# Mutating a nanobody against a NIPSNAP family protein

The target was a NIPSNAP family protein from Pseudomonas gingeri.

Target sequence: MITCHVKYVIDPYQLADFEAYSRAWIRIVERLGGTHHGYFLPSEGASNIAYCLFSFASLADYESYRHIALTDPESAALVASVMEKKFILSYERSFMRPLLP

Starting nanobody, numbered sequentially along the chain: EVQLQASGGGLVQAGGSLRLSCAASGSITKGYIMAWYRQSPGKERELVAKSFQKVTDYADSVKGRFTISNDAAKNTVDLQMNSLKPEDTAVYYCNAENPFLPGNSPGGDDVWGQGTQVTVSS

Backbone model:
Amino acid sequence: MITCHVKYVIDPYQLADFEAYSRAWIRIVERLGGTHHGYFLPSEGASNIAYCLFSFASLADYESYRHIALTDPESAALVASVMEKKFILSYERSFMRPLLP
Amino acid sequence: EVQLQASGGGLVQAGGSLRLSCAASGSITKGYIMAWYRQSPGKERELVAKSFQKVTDYADSVKGRFTISNDAAKNTVDLQMNSLKPEDTAVYYCNAENPFLPGNSPGGDDVWGQGTQVTVSS
């Protein structure tokens, strides 16, 4: 099993747009064969940093997911929304081995 | 396999126009973020324009002068460059980015075309 960790630098004045984006991605990842572990939004501390985690059984399954996502209309709408509204300033993606209970 | 073929570079006088074209294999222009970058000698490669579906974005230095257009029927992404300045002299590169795995993937999802030289004379 492989886990994708994403750190987002977001616009703190557009948190509502980021939340809608995040809720949609939770549904899309689950629909496309992944397990979403959730988004973690600003609460105390930095106002502009968020994280998410999602997993696939293998890197091959992750590769299949991203090919399907390229033609998925809901995924495309989210990409267009970020490009238009710019509520995500940058992000870092890392692939990790999960150690879960 | 995704491949990009850039063309249309050349020598042009200041104030002139030039149109760059990037032909892509497959249906890449529907699912990828298409972009033009440029690099002048001694400088880092910089974004010029990007397009995804009907959404476009431009570097401040080219707004109002350059237009990116995506033609899904021809599977091409063009950059119309008007009111050219000597500062626009650079090698121009087209790029396709998978929005779901941008950069640094071991399998390499970013695709770069070969550069095309644009030279703007005074």

Every structure here, and every gain, loss or lack of change in binding, was computed rather than measured.

## Mutant 1: Phe52Tyr and Leu101Asn

Phe52Tyr in the nanobody's CDR2 loop and Leu101Asn in CDR3 were together predicted to boost binding over the starting design. Tyr52 kept the phenylalanine's contacts with target Ala76, Val79, Ala80 and Met83. Asn101 gave up the leucine's packing against target Tyr62 and Arg66, and its backbone replaced that of binder Phe100 in hydrogen bonding to target Arg93. Binder Asn104 reached target Glu92, although binder Asp109 lost its salt bridge to target Arg66. Neither mutation could be credited alone, and both were carried forward in the incumbent, the best design so far.

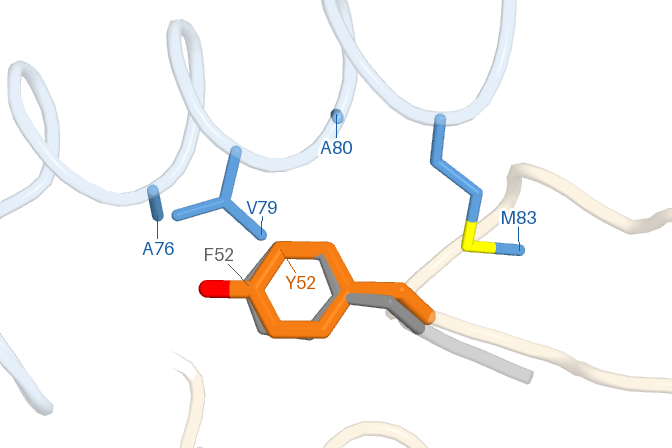
Phe52Tyr is shown with the old side chain in gray, the new one in orange, and target Ala76, Val79, Ala80 and Met83 in blue. Dashes in these pictures mark polar contacts in a single prediction; a bond that most other predictions lack is treated as absent in the text.

## Mutant 2: Tyr52Gln and Pro106Phe

Combining Tyr52Gln with Pro106Phe in CDR3 was predicted to be strongly deleterious. Tyr52 had covered a nonpolar patch on a target helix, while Pro106 had only grazed target Tyr91. The mutant could not be placed reliably, so its contacts were unknown. A flexible, polar glutamine may have been a poor substitute for the ring.

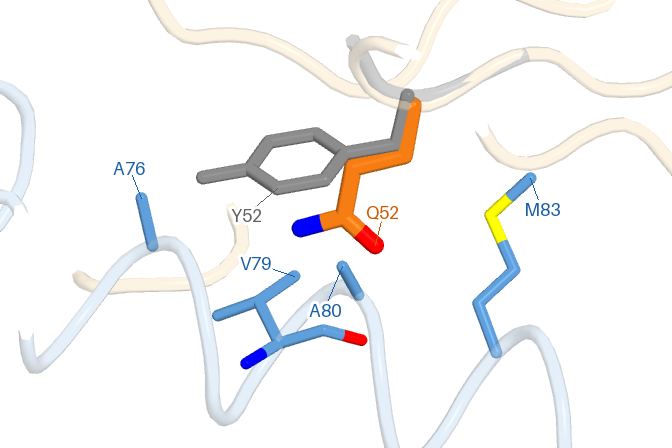
Tyr52Gln is overlaid on the incumbent's pose beside target Ala76, Val79, Ala80 and Met83.

## Mutant 3: Tyr52Trp and Phe100Tyr

Tyr52Trp with Phe100Tyr was predicted to diminish binding greatly. In the incumbent, Phe100 of CDR3 had nestled among target Trp25, Ala69, Leu70 and Val79. No dependable model of the new complex emerged. Both positions stayed aromatic, so extra bulk at 52 or a hydroxyl in hydrophobic surroundings at 100 might have been responsible.

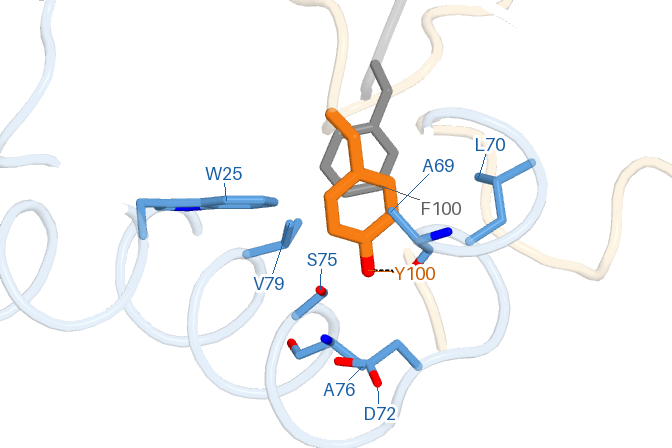
Phe100Tyr is shown with target Trp25, Ala69, Leu70, Asp72, Ser75, Ala76 and Val79.

## Mutant 4: Tyr52Phe and Gln53Asn

The CDR2 mutations Tyr52Phe and Gln53Asn were predicted to be harmful as a pair. Phe52 touched the same residues as the tyrosine. Gln53 had brushed target Ala76 and Ala80, whereas the shorter asparagine brushed only Ala76. Binder Asp109 even regained its salt bridge to target Arg66, so the contacts offered little explanation. Together with mutant 1, this hinted at a preference for tyrosine at 52 without isolating it.

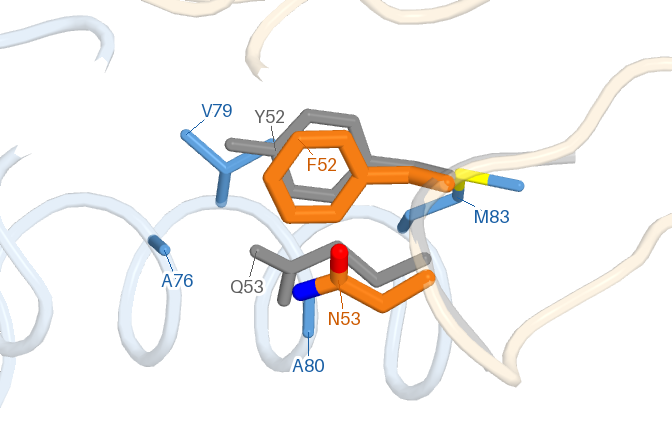
Tyr52Phe and Gln53Asn appear beside target Ala76, Val79, Ala80 and Met83.

## Mutant 5: Ile33Phe and Pro106Gly

Pairing Ile33Phe in CDR1 with Pro106Gly was predicted to be beneficial. Ile33 had rested against target Val79, and the larger phenylalanine reached Met83 as well. Gly106 made no lasting contact, but its neighbour Ser105 now lay against target Tyr91 and formed a backbone-to-backbone hydrogen bond with it. Wider hydrophobic coverage, a loop freed to meet the target strand, or both could have accounted for the gain. This mutant became the incumbent.

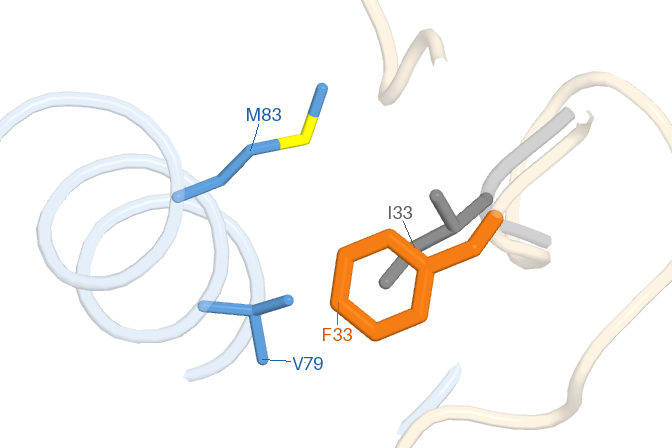
Ile33Phe is shown with target Val79 and Met83.

## Mutant 6: Tyr32Arg and Asn98Ala

Tyr32Arg in CDR1 and Asn98Ala in CDR3 were jointly predicted to diminish binding. Tyr32 had packed against target Leu70, which the arginine only skimmed, and Ala98 lost the asparagine's faint contacts with target Arg66 and Leu70. The nanobody shifted: its Phe100 left target Trp25 for Tyr91, and its Pro99 lost a backbone hydrogen bond to target Arg93. The original residues may have helped hold CDR3 in place.

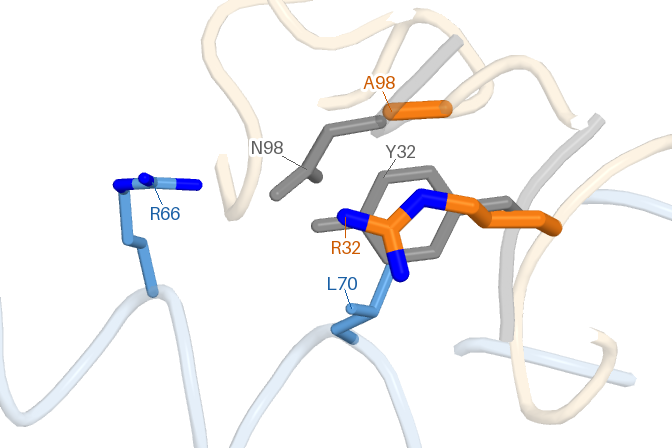
Asn98Ala and Tyr32Arg appear with target Arg66 and Leu70.

## Mutant 7: Tyr32Ile, Asn98Tyr and Asn104Asp

The combination of Tyr32Ile, Asn98Tyr and Asn104Asp was predicted to be very harmful. Neither Ile32 nor Tyr98 engaged the target steadily. In CDR3, Asp104 exchanged the asparagine's contact with target Glu92 for a backbone hydrogen bond to target Arg93. The nanobody moved again, taking its Phe100 away from target Trp25. Loss of the Tyr32 ring was a plausible cause, as was repulsion between the new aspartate and target Glu92.

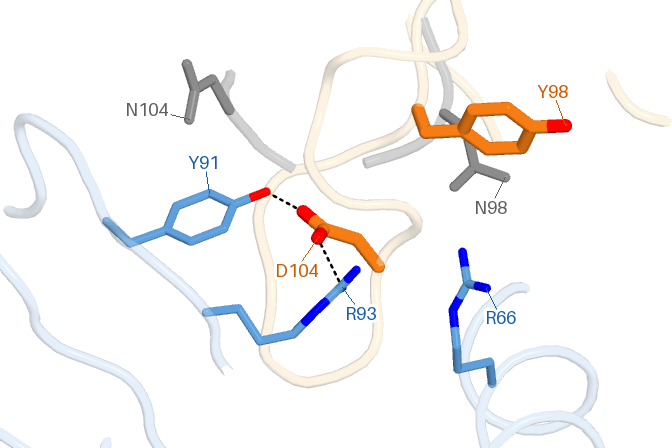
Asn104Asp and Asn98Tyr are shown with target Arg66, Tyr91 and Arg93, with the incumbent overlaid on the new pose.

## Mutant 8: Pro99Ile, Pro102Leu and Gly103Ser

Changing CDR3 with Pro99Ile, Pro102Leu and Gly103Ser was predicted to diminish binding sharply. Ile99 added a contact with target Leu70, and Leu102 added target Tyr62 and Arg66. However, the backbone hydrogen bonds from binder positions 99 and 103 to target Arg93 disappeared, as did that from binder Ser105 to target Tyr91. Proline restricts a backbone and glycine permits unusual turns, so the loop's shape probably mattered more than the added packing.

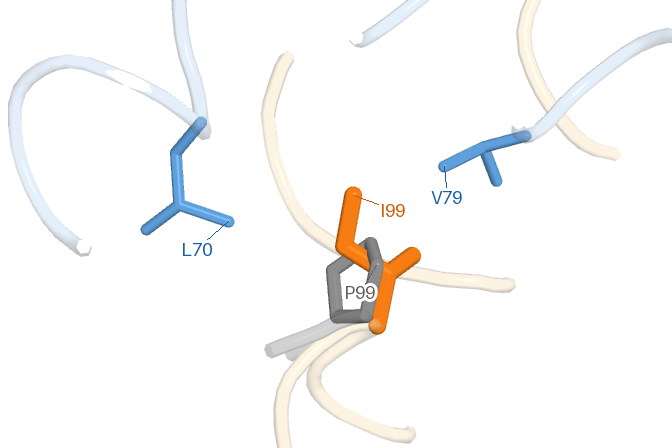
Pro99Ile is shown beside target Leu70 and Val79.

## Mutant 9: Gly31Leu, Gly103Tyr and Ser105Gly

Gly31Leu in CDR1, together with Gly103Tyr and Ser105Gly, was predicted to be helpful. Gly31 had scarcely reached target Leu70, whereas leucine packed against both Leu70 and Thr71. Tyr103 and Gly105 made no stable contacts, giving up backbone hydrogen bonds to target Arg93 and Tyr91, respectively. Binder Pro99 also lost its bond to Arg93 but gained contact with target Leu70. Meanwhile, binder Pro102 met target Arg66, and binder Asn104 hydrogen bonded to the backbone of target Arg93.

The new interactions apparently outweighed the lost ones, which suggested that the backbone bonds alone had not explained mutant 8. All three mutations passed into the new incumbent.

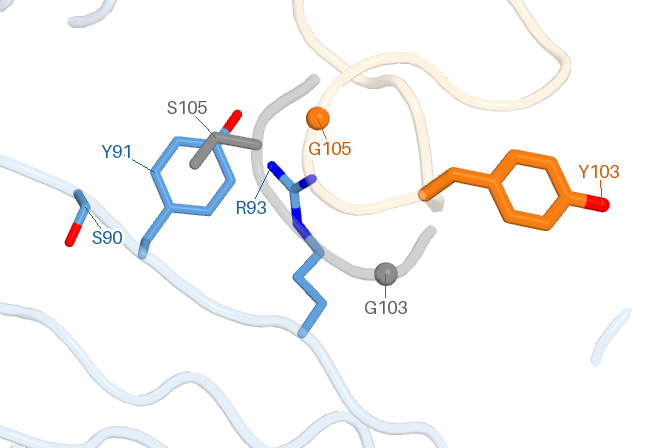
Ser105Gly and Gly103Tyr appear with target Ser90, Tyr91 and Arg93.

## Mutant 10: Tyr52Ser, Asp57Pro and Asn104Pro

Together, Tyr52Ser, Asp57Pro and Asn104Pro were predicted to be highly deleterious. The modelled complex was too uncertain to interpret, but the old contacts suggested reasons. Serine removed the ring at 52, proline at 57 in CDR2 removed the charge that had paired with target Lys86, and proline at 104 could not donate a hydrogen bond to the backbone of target Arg93.

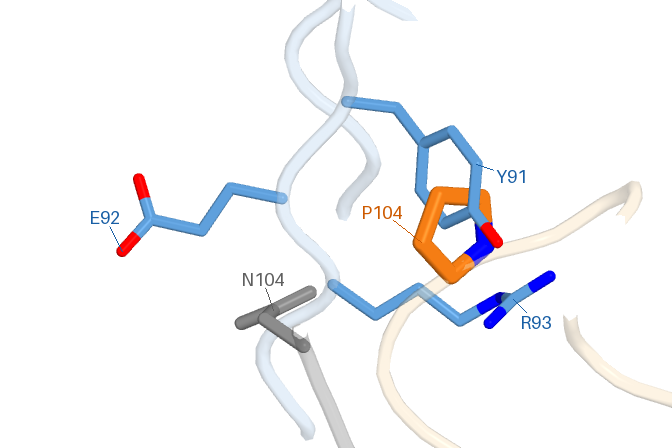
Asn104Pro is overlaid on the incumbent's pose near target Tyr91, Glu92 and Arg93.

## Mutant 11: Phe33Trp and Pro99Leu

With Phe33Trp and Pro99Leu, binding was predicted to diminish steeply. Phe33 had lain against target Val79 and Met83, and Pro99 against target Leu70 and Val79. No trustworthy arrangement was found for the mutant. Enlarging side chains that converged on the same valine may have crowded it, or losing proline may have loosened CDR3.

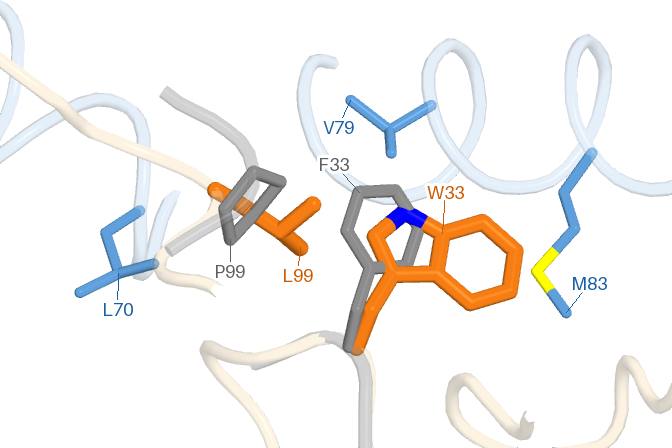
Pro99Leu and Phe33Trp are superimposed on the incumbent's pose with target Leu70, Val79 and Met83.

## Mutant 12: Leu31Trp and Lys50Leu

Leu31Trp with Lys50Leu in CDR2 was predicted to be roughly neutral. Tryptophan kept the contacts with target Leu70 and Thr71 and extended to Ala76, while Leu50 leaned on target Met83 as the lysine had. Elsewhere, binder Pro99 lost contact with target Val79, and binder Pro102 with target Phe95. Gains and losses may have cancelled, and the incumbent was retained.

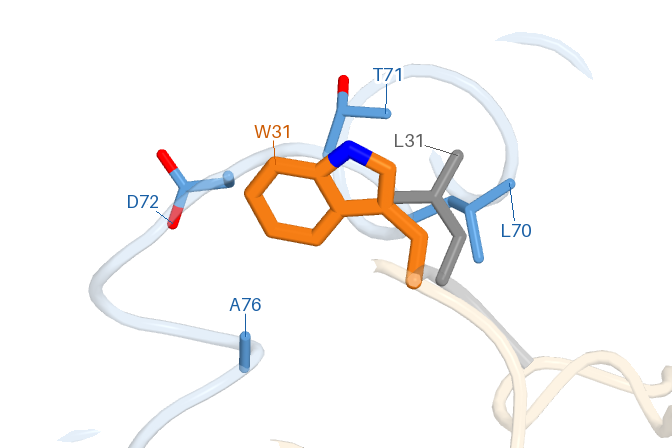
Leu31Trp is shown with target Leu70, Thr71, Asp72 and Ala76.

## Mutant 13: Val55Leu and Phe100Trp

Val55Leu in CDR2 plus Phe100Trp was predicted to be severely harmful. Leu55 stayed on target Met83 but traded Glu84 for Ala80. Trp100 kept the phenylalanine's target partners, Trp25, Ala69, Leu70, Ser75 and Val79, and added packing and a backbone hydrogen bond to target Arg66. These contacts did not explain the loss, though the larger ring may have fitted only with strain.

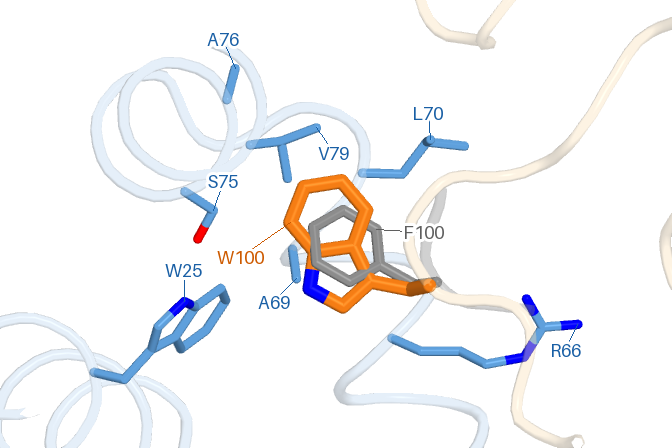
Phe100Trp appears among target Trp25, Arg66, Ala69, Leu70, Ser75, Ala76 and Val79.

## Mutant 14: Gln53Asp, Phe100Tyr and Asn104His

Introducing Gln53Asp, Phe100Tyr and Asn104His was predicted to diminish binding greatly. Asp53 lost the glutamine's light touch on the target helix. Tyr100 stayed in the hydrophobic pocket and hydrogen bonded to target Ser75, while His104 left target Glu92 and Arg93 to pack against Tyr91 and bond to its backbone. The nanobody also shifted, so the new hydrogen bonds may have come at the expense of the overall fit.

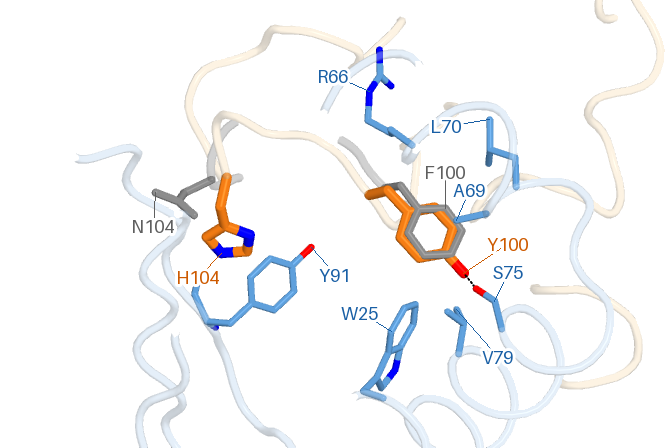
Phe100Tyr and Asn104His are shown with target Trp25, Arg66, Ala69, Leu70, Ser75, Val79 and Tyr91.

## Mutant 15: Gln53Trp and Asp57Val

The pair Gln53Trp and Asp57Val was predicted to be strongly deleterious. The mutant's position on the target remained uncertain. Valine could not preserve the salt bridge from Asp57 to target Lys86, and tryptophan put a bulky ring where glutamine had only grazed target Ala76 and Ala80. Either change could have contributed.

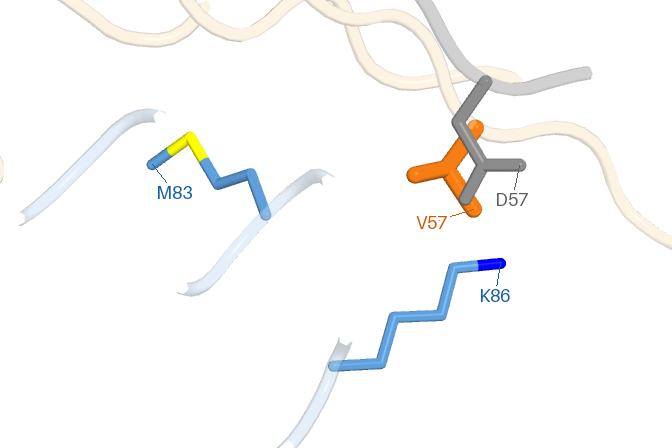
Asp57Val is shown beside target Met83 and Lys86.

## Mutant 16: Thr56Trp and Asn104Val

Thr56Trp in CDR2, combined with Asn104Val, was predicted to be very harmful. Again, no reliable complex was obtained. Thr56 had made only marginal contact with target Met83, whereas Asn104 had engaged target Glu92 and Arg93. Valine's lack of a hydrogen-bonding side chain was one possible cause, and the tryptophan's bulk was another.

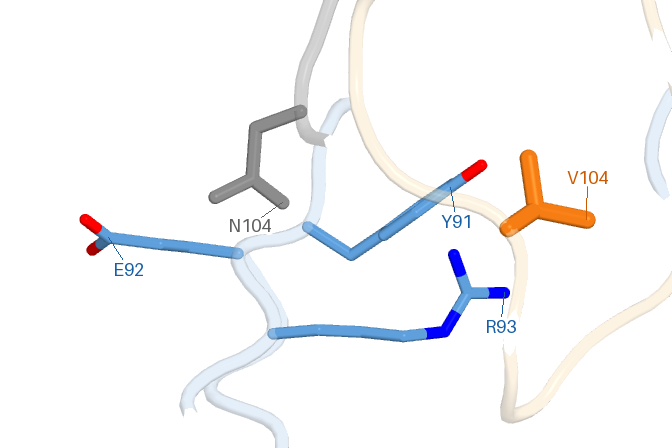
Asn104Val is overlaid on the incumbent's pose beside target Tyr91, Glu92 and Arg93.

## Mutant 17: Ser51Gly, Phe100Trp and Pro102Leu

Ser51Gly in CDR2, with Phe100Trp and Pro102Leu, was predicted to diminish binding sharply. Gly51 merely brushed target Met83, as serine had. Trp100 remained in the pocket and added hydrogen bonds with target Ala69 and Arg93, but Leu102 left target Arg66 and Phe95 for Tyr91. Binder Pro99 lost contact with target Val79, and binder Asn101 lost its bond to target Arg93. The larger side chains may have unsettled the rest of CDR3.

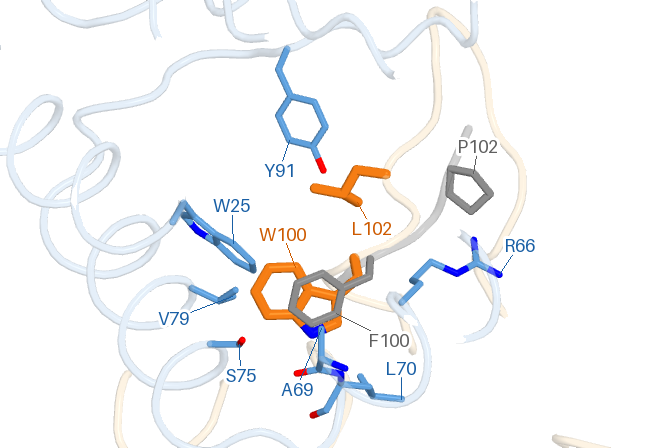
Phe100Trp and Pro102Leu appear with target Trp25, Arg66, Ala69, Leu70, Ser75, Val79 and Tyr91.

## What the predictions favored

The best design was mutant 9, which carried Gly31Leu, Ile33Phe, Phe52Tyr, Leu101Asn, Gly103Tyr, Ser105Gly and Pro106Gly. It was predicted to bind far better than the starting nanobody, with moderate confidence in the modelled interface.

Final sequence: EVQLQASGGGLVQAGGSLRLSCAASGSITKLYFMAWYRQSPGKERELVAKSYQKVTDYADSVKGRFTISNDAAKNTVDLQMNSLKPEDTAVYYCNAENPFNPYNGGGGDDVWGQGTQVTVSS

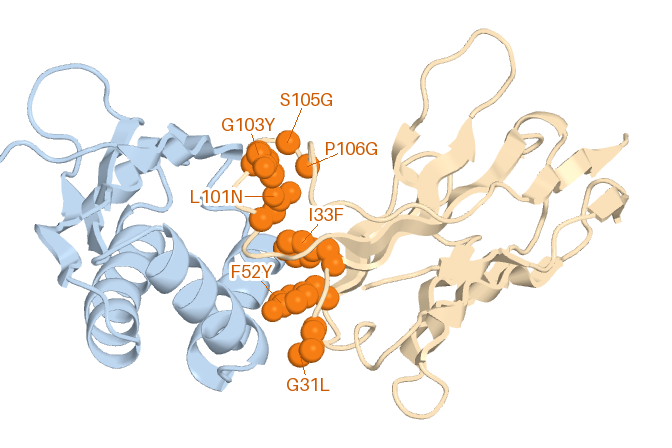
The final complex is shown with the target in pale blue, the nanobody in pale orange, and side chains that differ from the start as orange spheres.

Because mutations always came in groups, the preferences at single positions remained inferences. The predictions favored hydrophobic coverage of the target's helical surface around Leu70, Val79 and Met83. On the binder, that meant a sizeable nonpolar residue at 31, the rings of Tyr32, Phe33 and Tyr52, and support from Lys50 and Val55. Binder Phe100 filled the pocket beside target Trp25.

Polar contacts completed the interface. The binder's Asn101 backbone and Asn104 side chain hydrogen bonded to target Arg93, while its acidic Asp57 and Asp109 paired with target Lys86 and Arg66. The favored CDR3 kept prolines at 99 and 102 and had glycines at 105 and 106.

The predictions disfavored designs that enlarged binder Phe100 to tyrosine or tryptophan, replaced Pro99 or Pro102, removed the charge at 57, or substituted Tyr32, Tyr52 or Asn104. Extra contacts alone were not enough: added bulk appeared most useful at binder positions 31 and 33, with the central residues of CDR3 left in place.